# Reshaping a nanobody against a bacterial NUDIX protein

The nanobody in this study covered a patch of helix and strand on a bacterial NUDIX domain-containing protein. That surface mixed acidic and basic side chains with hydrophobic ones, and the nanobody reached it with all three CDR loops and part of its framework.

Target sequence: MIAKPFALSVKVVVRNTEGEILLLRRAASSRNNAGKWDFPGGKMDAGESLDETLRREIAEETGLSVEPIRVLCTTQSESAKNRIAYLFLEASVEAGEFHLSTEHDAHQWIAAGDLASLDLCPQFLAVAESISQSLLQNQP

Starting nanobody: QVQLVESGGGLVQAEGSLRLSCLVSGDVDFNYGVGWYRQAPGKQREFVARIILTFLTFYADSVRGRFTISKDNSKKTLYLQMGSLQPEDTAVYYCRLLSRGVYWGQGTQVTVSS

In silico complex, binder last:
């Protein structure tokens, strides 16, 4: 029987009024993908709804609140030790003052077209271009 | 052109129920997030509930467990089932669609008497 832990992770493509998207760089102390660029979000805790997970993770990591717009895509990662499914939502900034948590050491707002050239966490490379294309078609 | 038309508001006693409807017309992707906001007199408009697709739901903490959002894609209609209503729920309720543009309905008044 397979005994790998598994989880659902909510990732949020957060857009500002300029249509730029927020990326966070994983801290050098991170166990996985240190120094790679990641989306805000994280794993759903036991007993949480998806909206509770989204609100908690975004507030913790960025200080922001966001208005979810649509589902963008799904992807997954599987290693010898872990299996994770990812659900990507597009959302716009609603309120709050940006600040980083200690889990990340940098941030940037980038144009949607630049996403595929960023040094992203490897599990997101397969969907980066489709995310970028989807966002460019929905520009303000 | 896109139009959102709310209906189902009215006067109801505390602890009562109402069901709001929002009919969406025009060339718009109804799978984008669509939802309800409300505005009480003298207050800012506040988020109530949102649904993406037919099942991915989001609620304000003040209404969680009492209100249920749903929609019928074939009728292009959004619903808000409001239960256990309290005087504090008195407001104009607006339908909102956030797609390639931002769309609002005209609003429907809900009044909860004590």
């Amino acid at each position: 029987m397979i005994a790998k832990p598994f989880a659902l992770s909510v990732k949020v493509v957060v857009r500002n009024t300029e249509g730029e998207i927020l990326l966070l760089r994983r801290a050098a102390s991170s166990r996985n993908n240190a120094g790679k660029w990641d989306f805000p979000g994280g794993k759903m805790d036991a007993g949480e709804s998806l909206d509770e997970t989204l609100r908690r993770e975004i507030a913790e990591e960025t200080g922001l609140s966001v208005e979810p717009i649509r589902v963008l895509c799904t992807t997954q990662s599987e290693s010898a030790k872990n299996r994770i499914a990812y659900l990507f939502l597009e959302a716009s900034v609603e309120a709050g003052e940006f600040h980083l948590s200690t889990e990340h050491d940098a941030h940037q707002w980038i144009a949607a077209g630049d996403l595929a050239s960023l040094d992203l966490c490897p599990q997101f490379l397969a969907v980066a271009e489709s995310i970028s294309q989807s966002l460019l078609q929905n520009q303000p | 052109q896109v139009q959102l038309v709310e209906s189902g508001g009215g006067l109801v006693q505390a602890e009562g129920s109402l069901r709001l409807s929002c009919l969406v017309s025009g060339d718009v992707d109804f799978n984008y997030g669509v939802g309800w906001y409300r505005q009480a007199p003298g207050k800012q408009r506040e988020f109530v509930a949102r649904i993406i697709l037919t099942f991915l739901t989001f609620y304000a903490d003040s209404v969680r467990g009492r209100f249920t959002i749903s929609k019928d894609n074939s009728k292009k209609t959004l619903y808000l089932q409001m239960g256990s209503l309290q005087p504090e729920d008195t407001a104009v309720y607006y339908c909102r669609l956030l797609s390639r543009g931002v769309y609002w309905g005209q609003g429907t008044q809900v009044t909860v008497s004590s």

All structures and changes in binding described here came from computation, not from experiment. Residues are numbered sequentially along each chain, without an antibody numbering scheme. A script chose the substitutions, and each variant was built on the best design so far and compared with it.

## 1. T57A and R100K

The binder's T57, in CDR2, grazed target D51, while R100, in CDR3, brushed target Q137 and N138. With T57A and R100K together, the variant scored below the starting design and was dropped. It could not be placed reliably on the target, and neither substitution could be blamed alone.

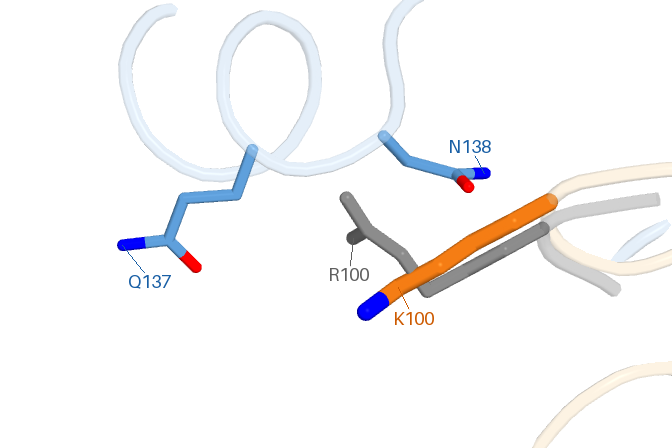
R100K near target Q137 and N138, with the old side chain in gray, the new one in orange and target residues in blue. Each close-up shows one of several predicted models, with close polar atoms joined by dashes; the description keeps to bonds found in a majority of the models.

## 2. Y32G

Y32G removed a CDR1 side chain that lay against target I69 and R70, at a position that also hydrogen-bonded to R70. The variant scored far below the starting design and gave no trustworthy model of the complex. Glycine probably gave up the ring's packing and may also have loosened the loop.

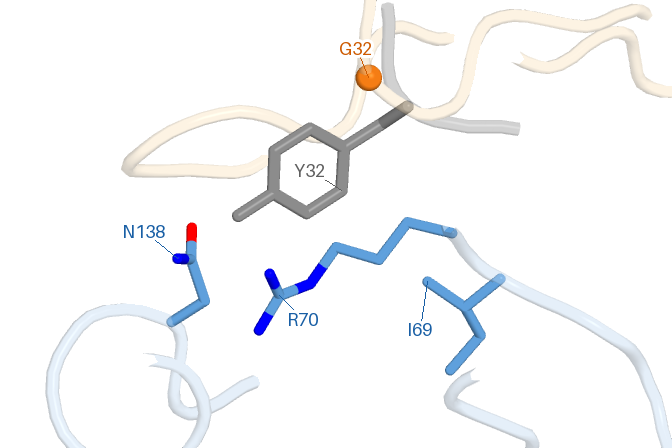
Y32G beside target I69, R70 and N138.

## 3. R100N

R100N put a shorter, neutral side chain where the binder's arginine skimmed target Q137 and N138. It scored about level with the starting design, which stayed in place. The asparagine made only glancing contact with N138, suggesting that the positive charge contributed little at this edge of the interface.

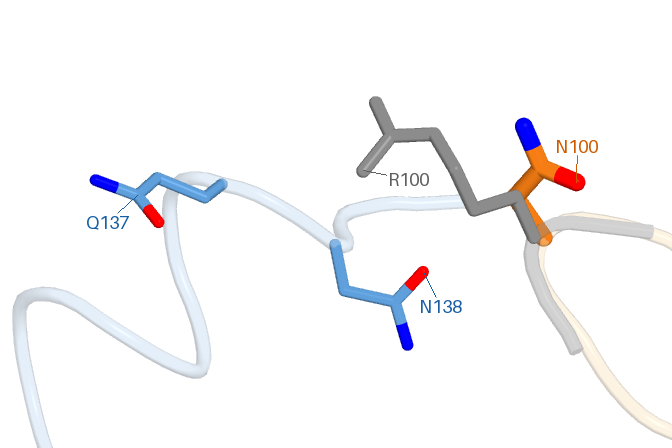
R100N with target Q137 and N138.

## 4. L56V

In CDR2, L56 made a hydrophobic contact with target L50. Shortening it with L56V produced a variant that scored far below the starting design. No dependable binding arrangement emerged, but valine, which branches closer to the backbone, may have been unable to reach the target leucine.

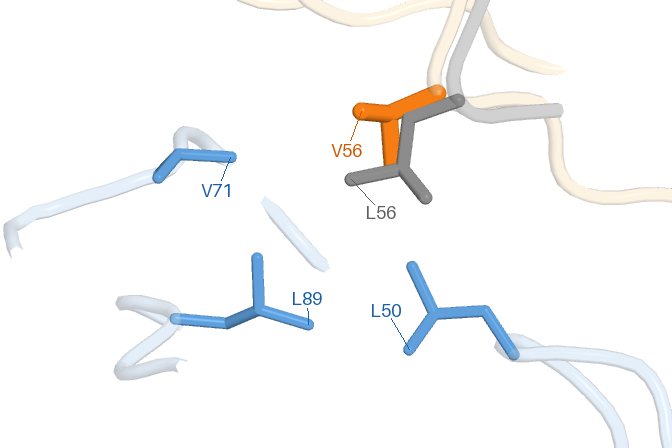
L56V near target L50, V71 and L89.

## 5. G33A

G33A added a methyl group to a CDR1 glycine whose backbone hydrogen-bonded to the backbone of target I69. This variant scored above the starting design and became the best design so far.

Alanine kept the backbone bond and also nestled against I69. Filling a small gap beside the target strand probably outweighed the loss of a hydrogen bond from binder R50 to the backbone of target P68.

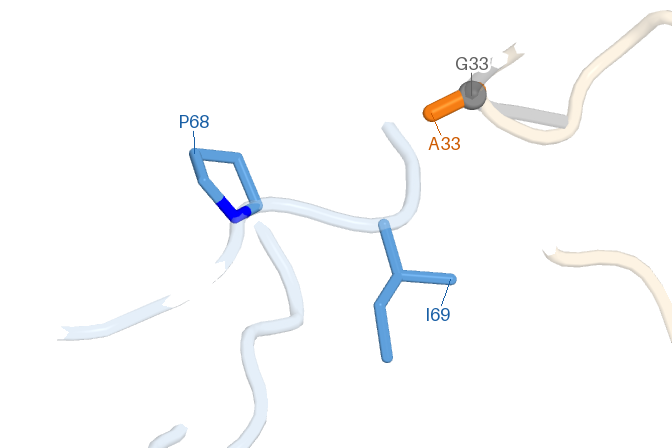
G33A next to target P68 and I69.

## 6. L98R

The binder's L98, in CDR3, rested against the acidic target residue E67. With L98R, the variant scored far above the best design so far, and the substitution was carried forward alongside G33A.

Arginine formed a salt bridge with E67 and lay along both E67 and I69. Its long stem and charged tip apparently suited a spot where an acid sat beside a hydrophobic residue. Elsewhere, binder L53 gained contact with target V71, while binder Y37 lost its hydrogen bond to E67 and R50 lost its salt bridge to it.

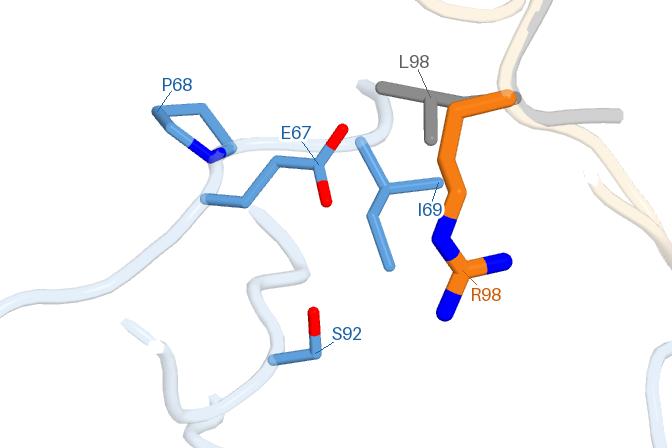
L98R among target E67, P68, I69 and S92.

## 7. F58E

F58E placed an acid where a CDR2 aromatic ring had leaned on target D51 and P68. The result scored far below the best design so far.

Glutamate found a salt bridge with target R55, but it lost the P68 contact and brought negative charge close to D51. Other binder contacts went too: I52 with I69, the Y59 backbone with D51, and D61 with R55. Repulsion and lost packing likely cost more than the new bridge returned.

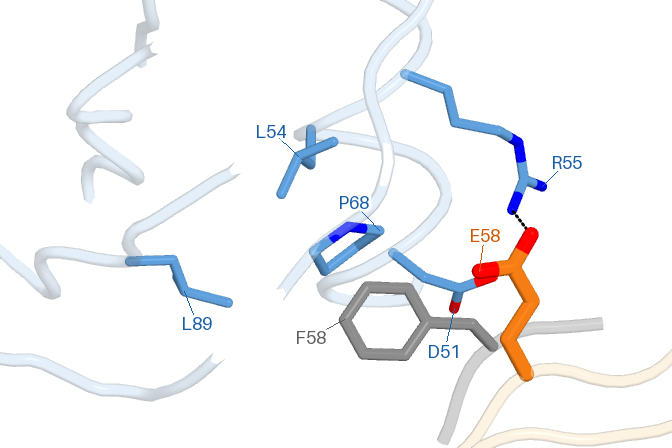
F58E with target D51, L54, R55, P68 and L89.

## 8. A33T

The binder's A33 touched target I69 and shared a backbone hydrogen bond with it. A33T, which introduced a larger, polar side chain, scored below the best design so far.

Threonine kept both interactions and added hydrogen bonds to the backbone of target P68 and I69, yet binder I52 lost its contact with I69. The branched side chain may have crowded a space that fitted alanine, offsetting the extra bonds.

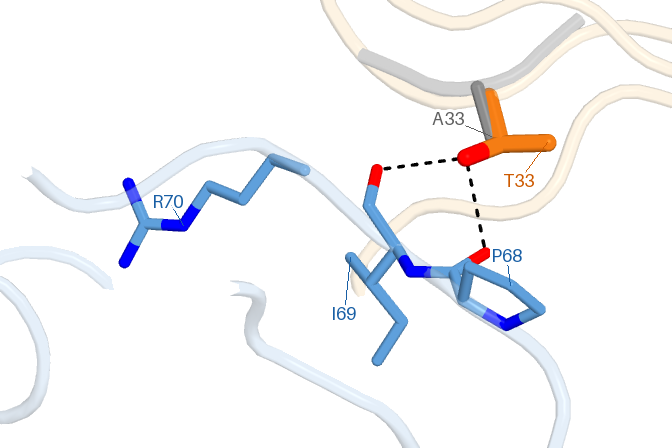
A33T beside target P68, I69 and R70.

## 9. I52Y

I52, in CDR2, sat across target P68, I69 and R70, and I52Y exchanged it for a long aromatic side chain. This variant scored far below the best design so far, and its position on the target was uncertain. Tyrosine was plausibly too bulky to fit against the strand.

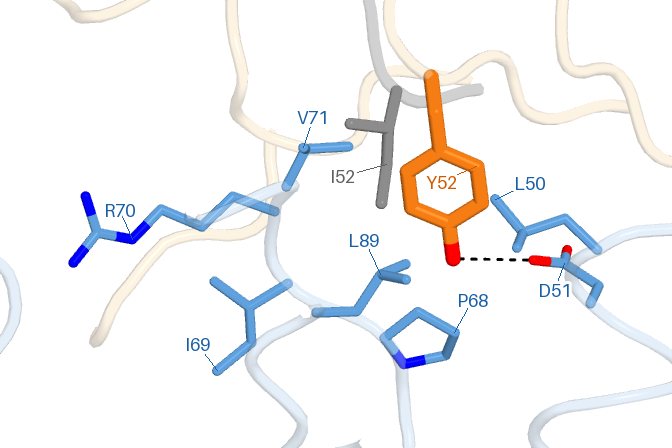
I52Y with surrounding target residues, including L50, P68, I69 and R70.

## 10. Y59W and R100P

Y59W changed a CDR2 residue whose backbone hydrogen-bonded to target D51, and R100P changed the CDR3 arginine that now lightly touched target Q137, N138 and P140. Together they scored above the best design so far, and both were kept.

Tryptophan preserved the backbone bond, and proline only brushed N138, so the contacts did not explain the gain. Proline might have steadied CDR3, but neither substitution was tested alone.

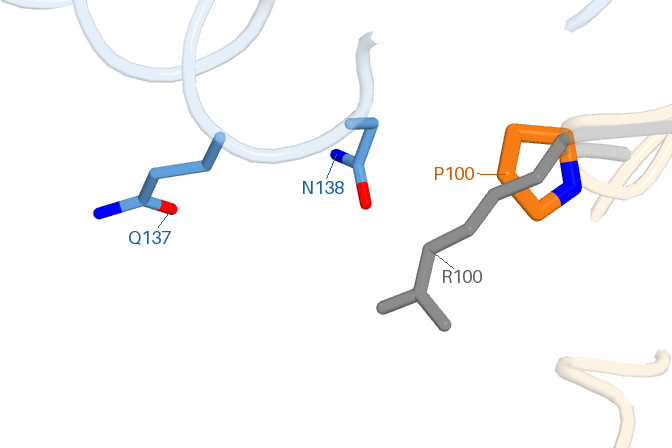
R100P near target Q137 and N138.

## 11. Y32I

At this stage, binder Y32 covered target I69 and R70 and hydrogen-bonded to target N138. The Y32I variant scored below the best design so far. Isoleucine held on to R70 but lost I69 and the hydrogen bond. Taken with Y32G, this suggested that a smaller hydrophobic side chain could do only part of the tyrosine's job.

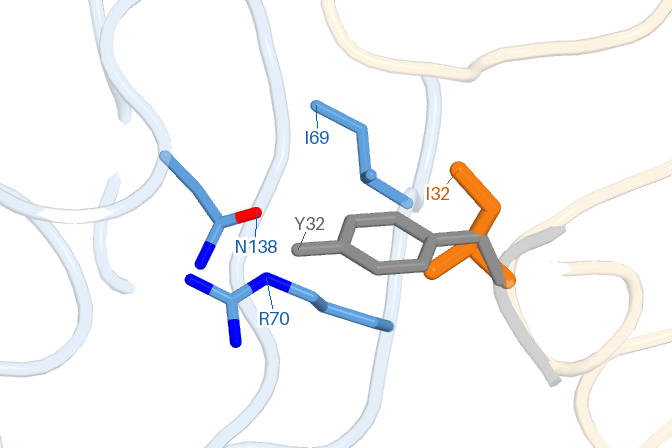
Y32I beside target I69, R70 and N138.

## 12. R50N

R50N shortened and neutralized a CDR2 arginine that pressed against target P68 and was again salt-bridged to target E67. It scored far below the best design so far.

Asparagine hydrogen-bonded to the P68 backbone, while binder Y37 gained contact with target E67 and E94, and binder F58 with target L89. However, the salt bridge from position 50 disappeared, as did the one between binder D61 and target R55. Those charge pairs seem to have mattered more than the added packing.

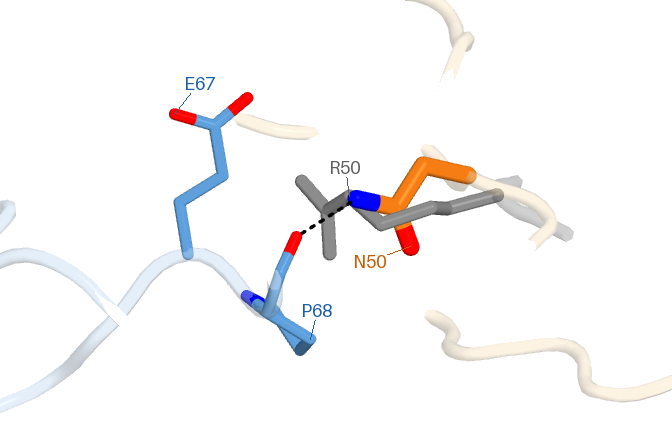
R50N with target E67 and P68.

## 13. F58W

F58W enlarged the binder ring that rested on target D51 and P68. The variant scored far below the best design so far.

Tryptophan retained both contacts and reached target L89, but binder R64 lost its packing and salt bridge with target E52. The bigger ring may have shifted the neighboring framework, although the contacts only partly explained so large a drop.

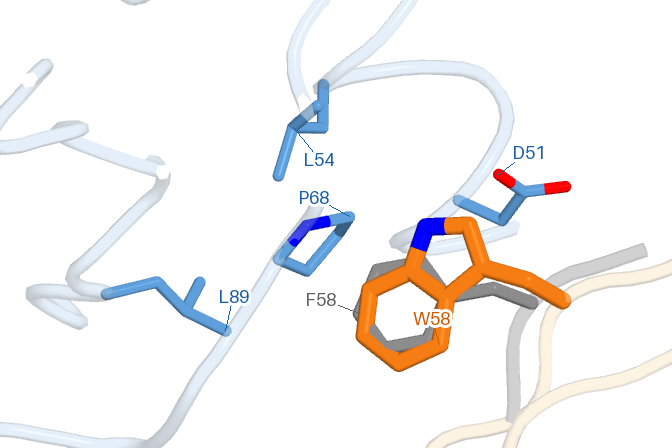
F58W among target D51, L54, P68 and L89.

## 14. R96N

At the base of CDR3, R96 formed a salt bridge with target E67. With R96N, the design scored below the best so far.

Asparagine scarcely reached E67. Binder Y37 regained its hydrogen bond to that glutamate, while binder L56 lost contact with target L50. As at position 50, a short neutral side chain appeared to be a poor replacement for arginine near this acid.

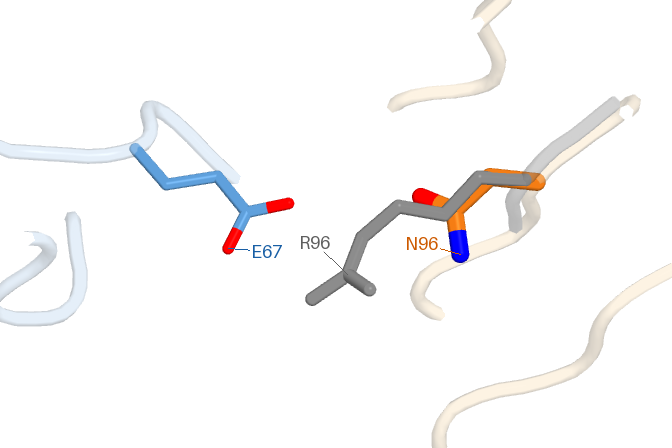
R96N next to target E67.

## 15. A33L and T57H

A33L enlarged the binder alanine that touched target I69 and bonded to its backbone, while T57H replaced the threonine that grazed target D51. The pair scored far below the best design so far and yielded no reliable complex. Crowding by leucine would fit the A33T result, but the histidine could also have been responsible.

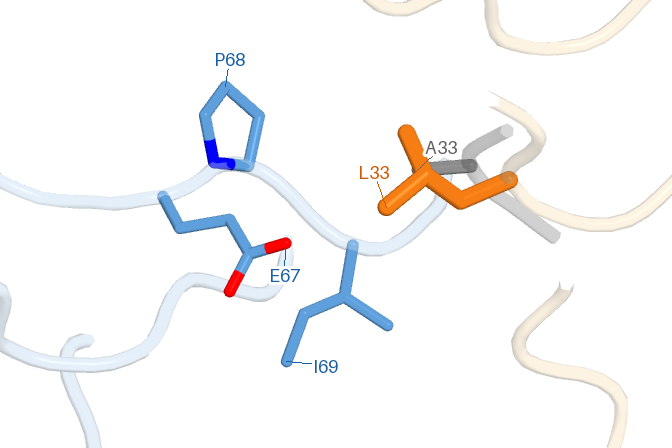
A33L near target E67, P68 and I69.

## The final design and what the target wants

The best design overall was variant 10, which carried G33A, Y59W, L98R and R100P. It scored far above the starting nanobody, and its interface was modelled with confidence.

Final nanobody: QVQLVESGGGLVQAEGSLRLSCLVSGDVDFNYAVGWYRQAPGKQREFVARIILTFLTFWADSVRGRFTISKDNSKKTLYLQMGSLQPEDTAVYYCRLRSPGVYWGQGTQVTVSS

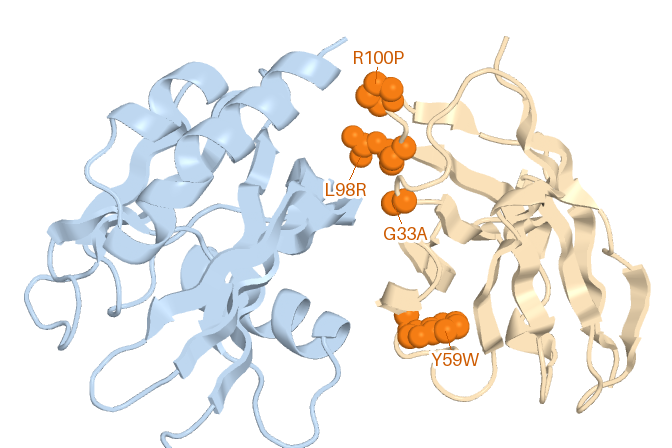
The final complex, with the target in pale blue, the binder in pale orange and the side chains that differ from the start as orange spheres.

The predictions favored a binder centered on the target strand from E67 to R70. Around E67 they preferred long, positive side chains, with arginines at binder positions 50, 96 and 98. Along the rest of that strand they rewarded a close fit: tyrosine at 32, isoleucine at 52, and a small alanine at 33 that added packing while keeping its backbone bond to I69.

Toward the target helix, they favored leucine at binder position 56 against L50, and phenylalanine at 58 between D51 and P68. The final model also paired the backbone of binder residue 59 with target D51, binder D61 with R55, and binder R64 with D51 and E52, though those contacts were never tested in isolation. Binder position 100 lay at the rim and did not appear to need a charge.

The predictions argued against shrinking binder residues 32 or 56, neutralizing 50 or 96, placing an acid at 58, or adding bulk beyond A33, I52 and F58. Several variants gained contacts and still scored lower, so a new interaction is best judged alongside those it displaces.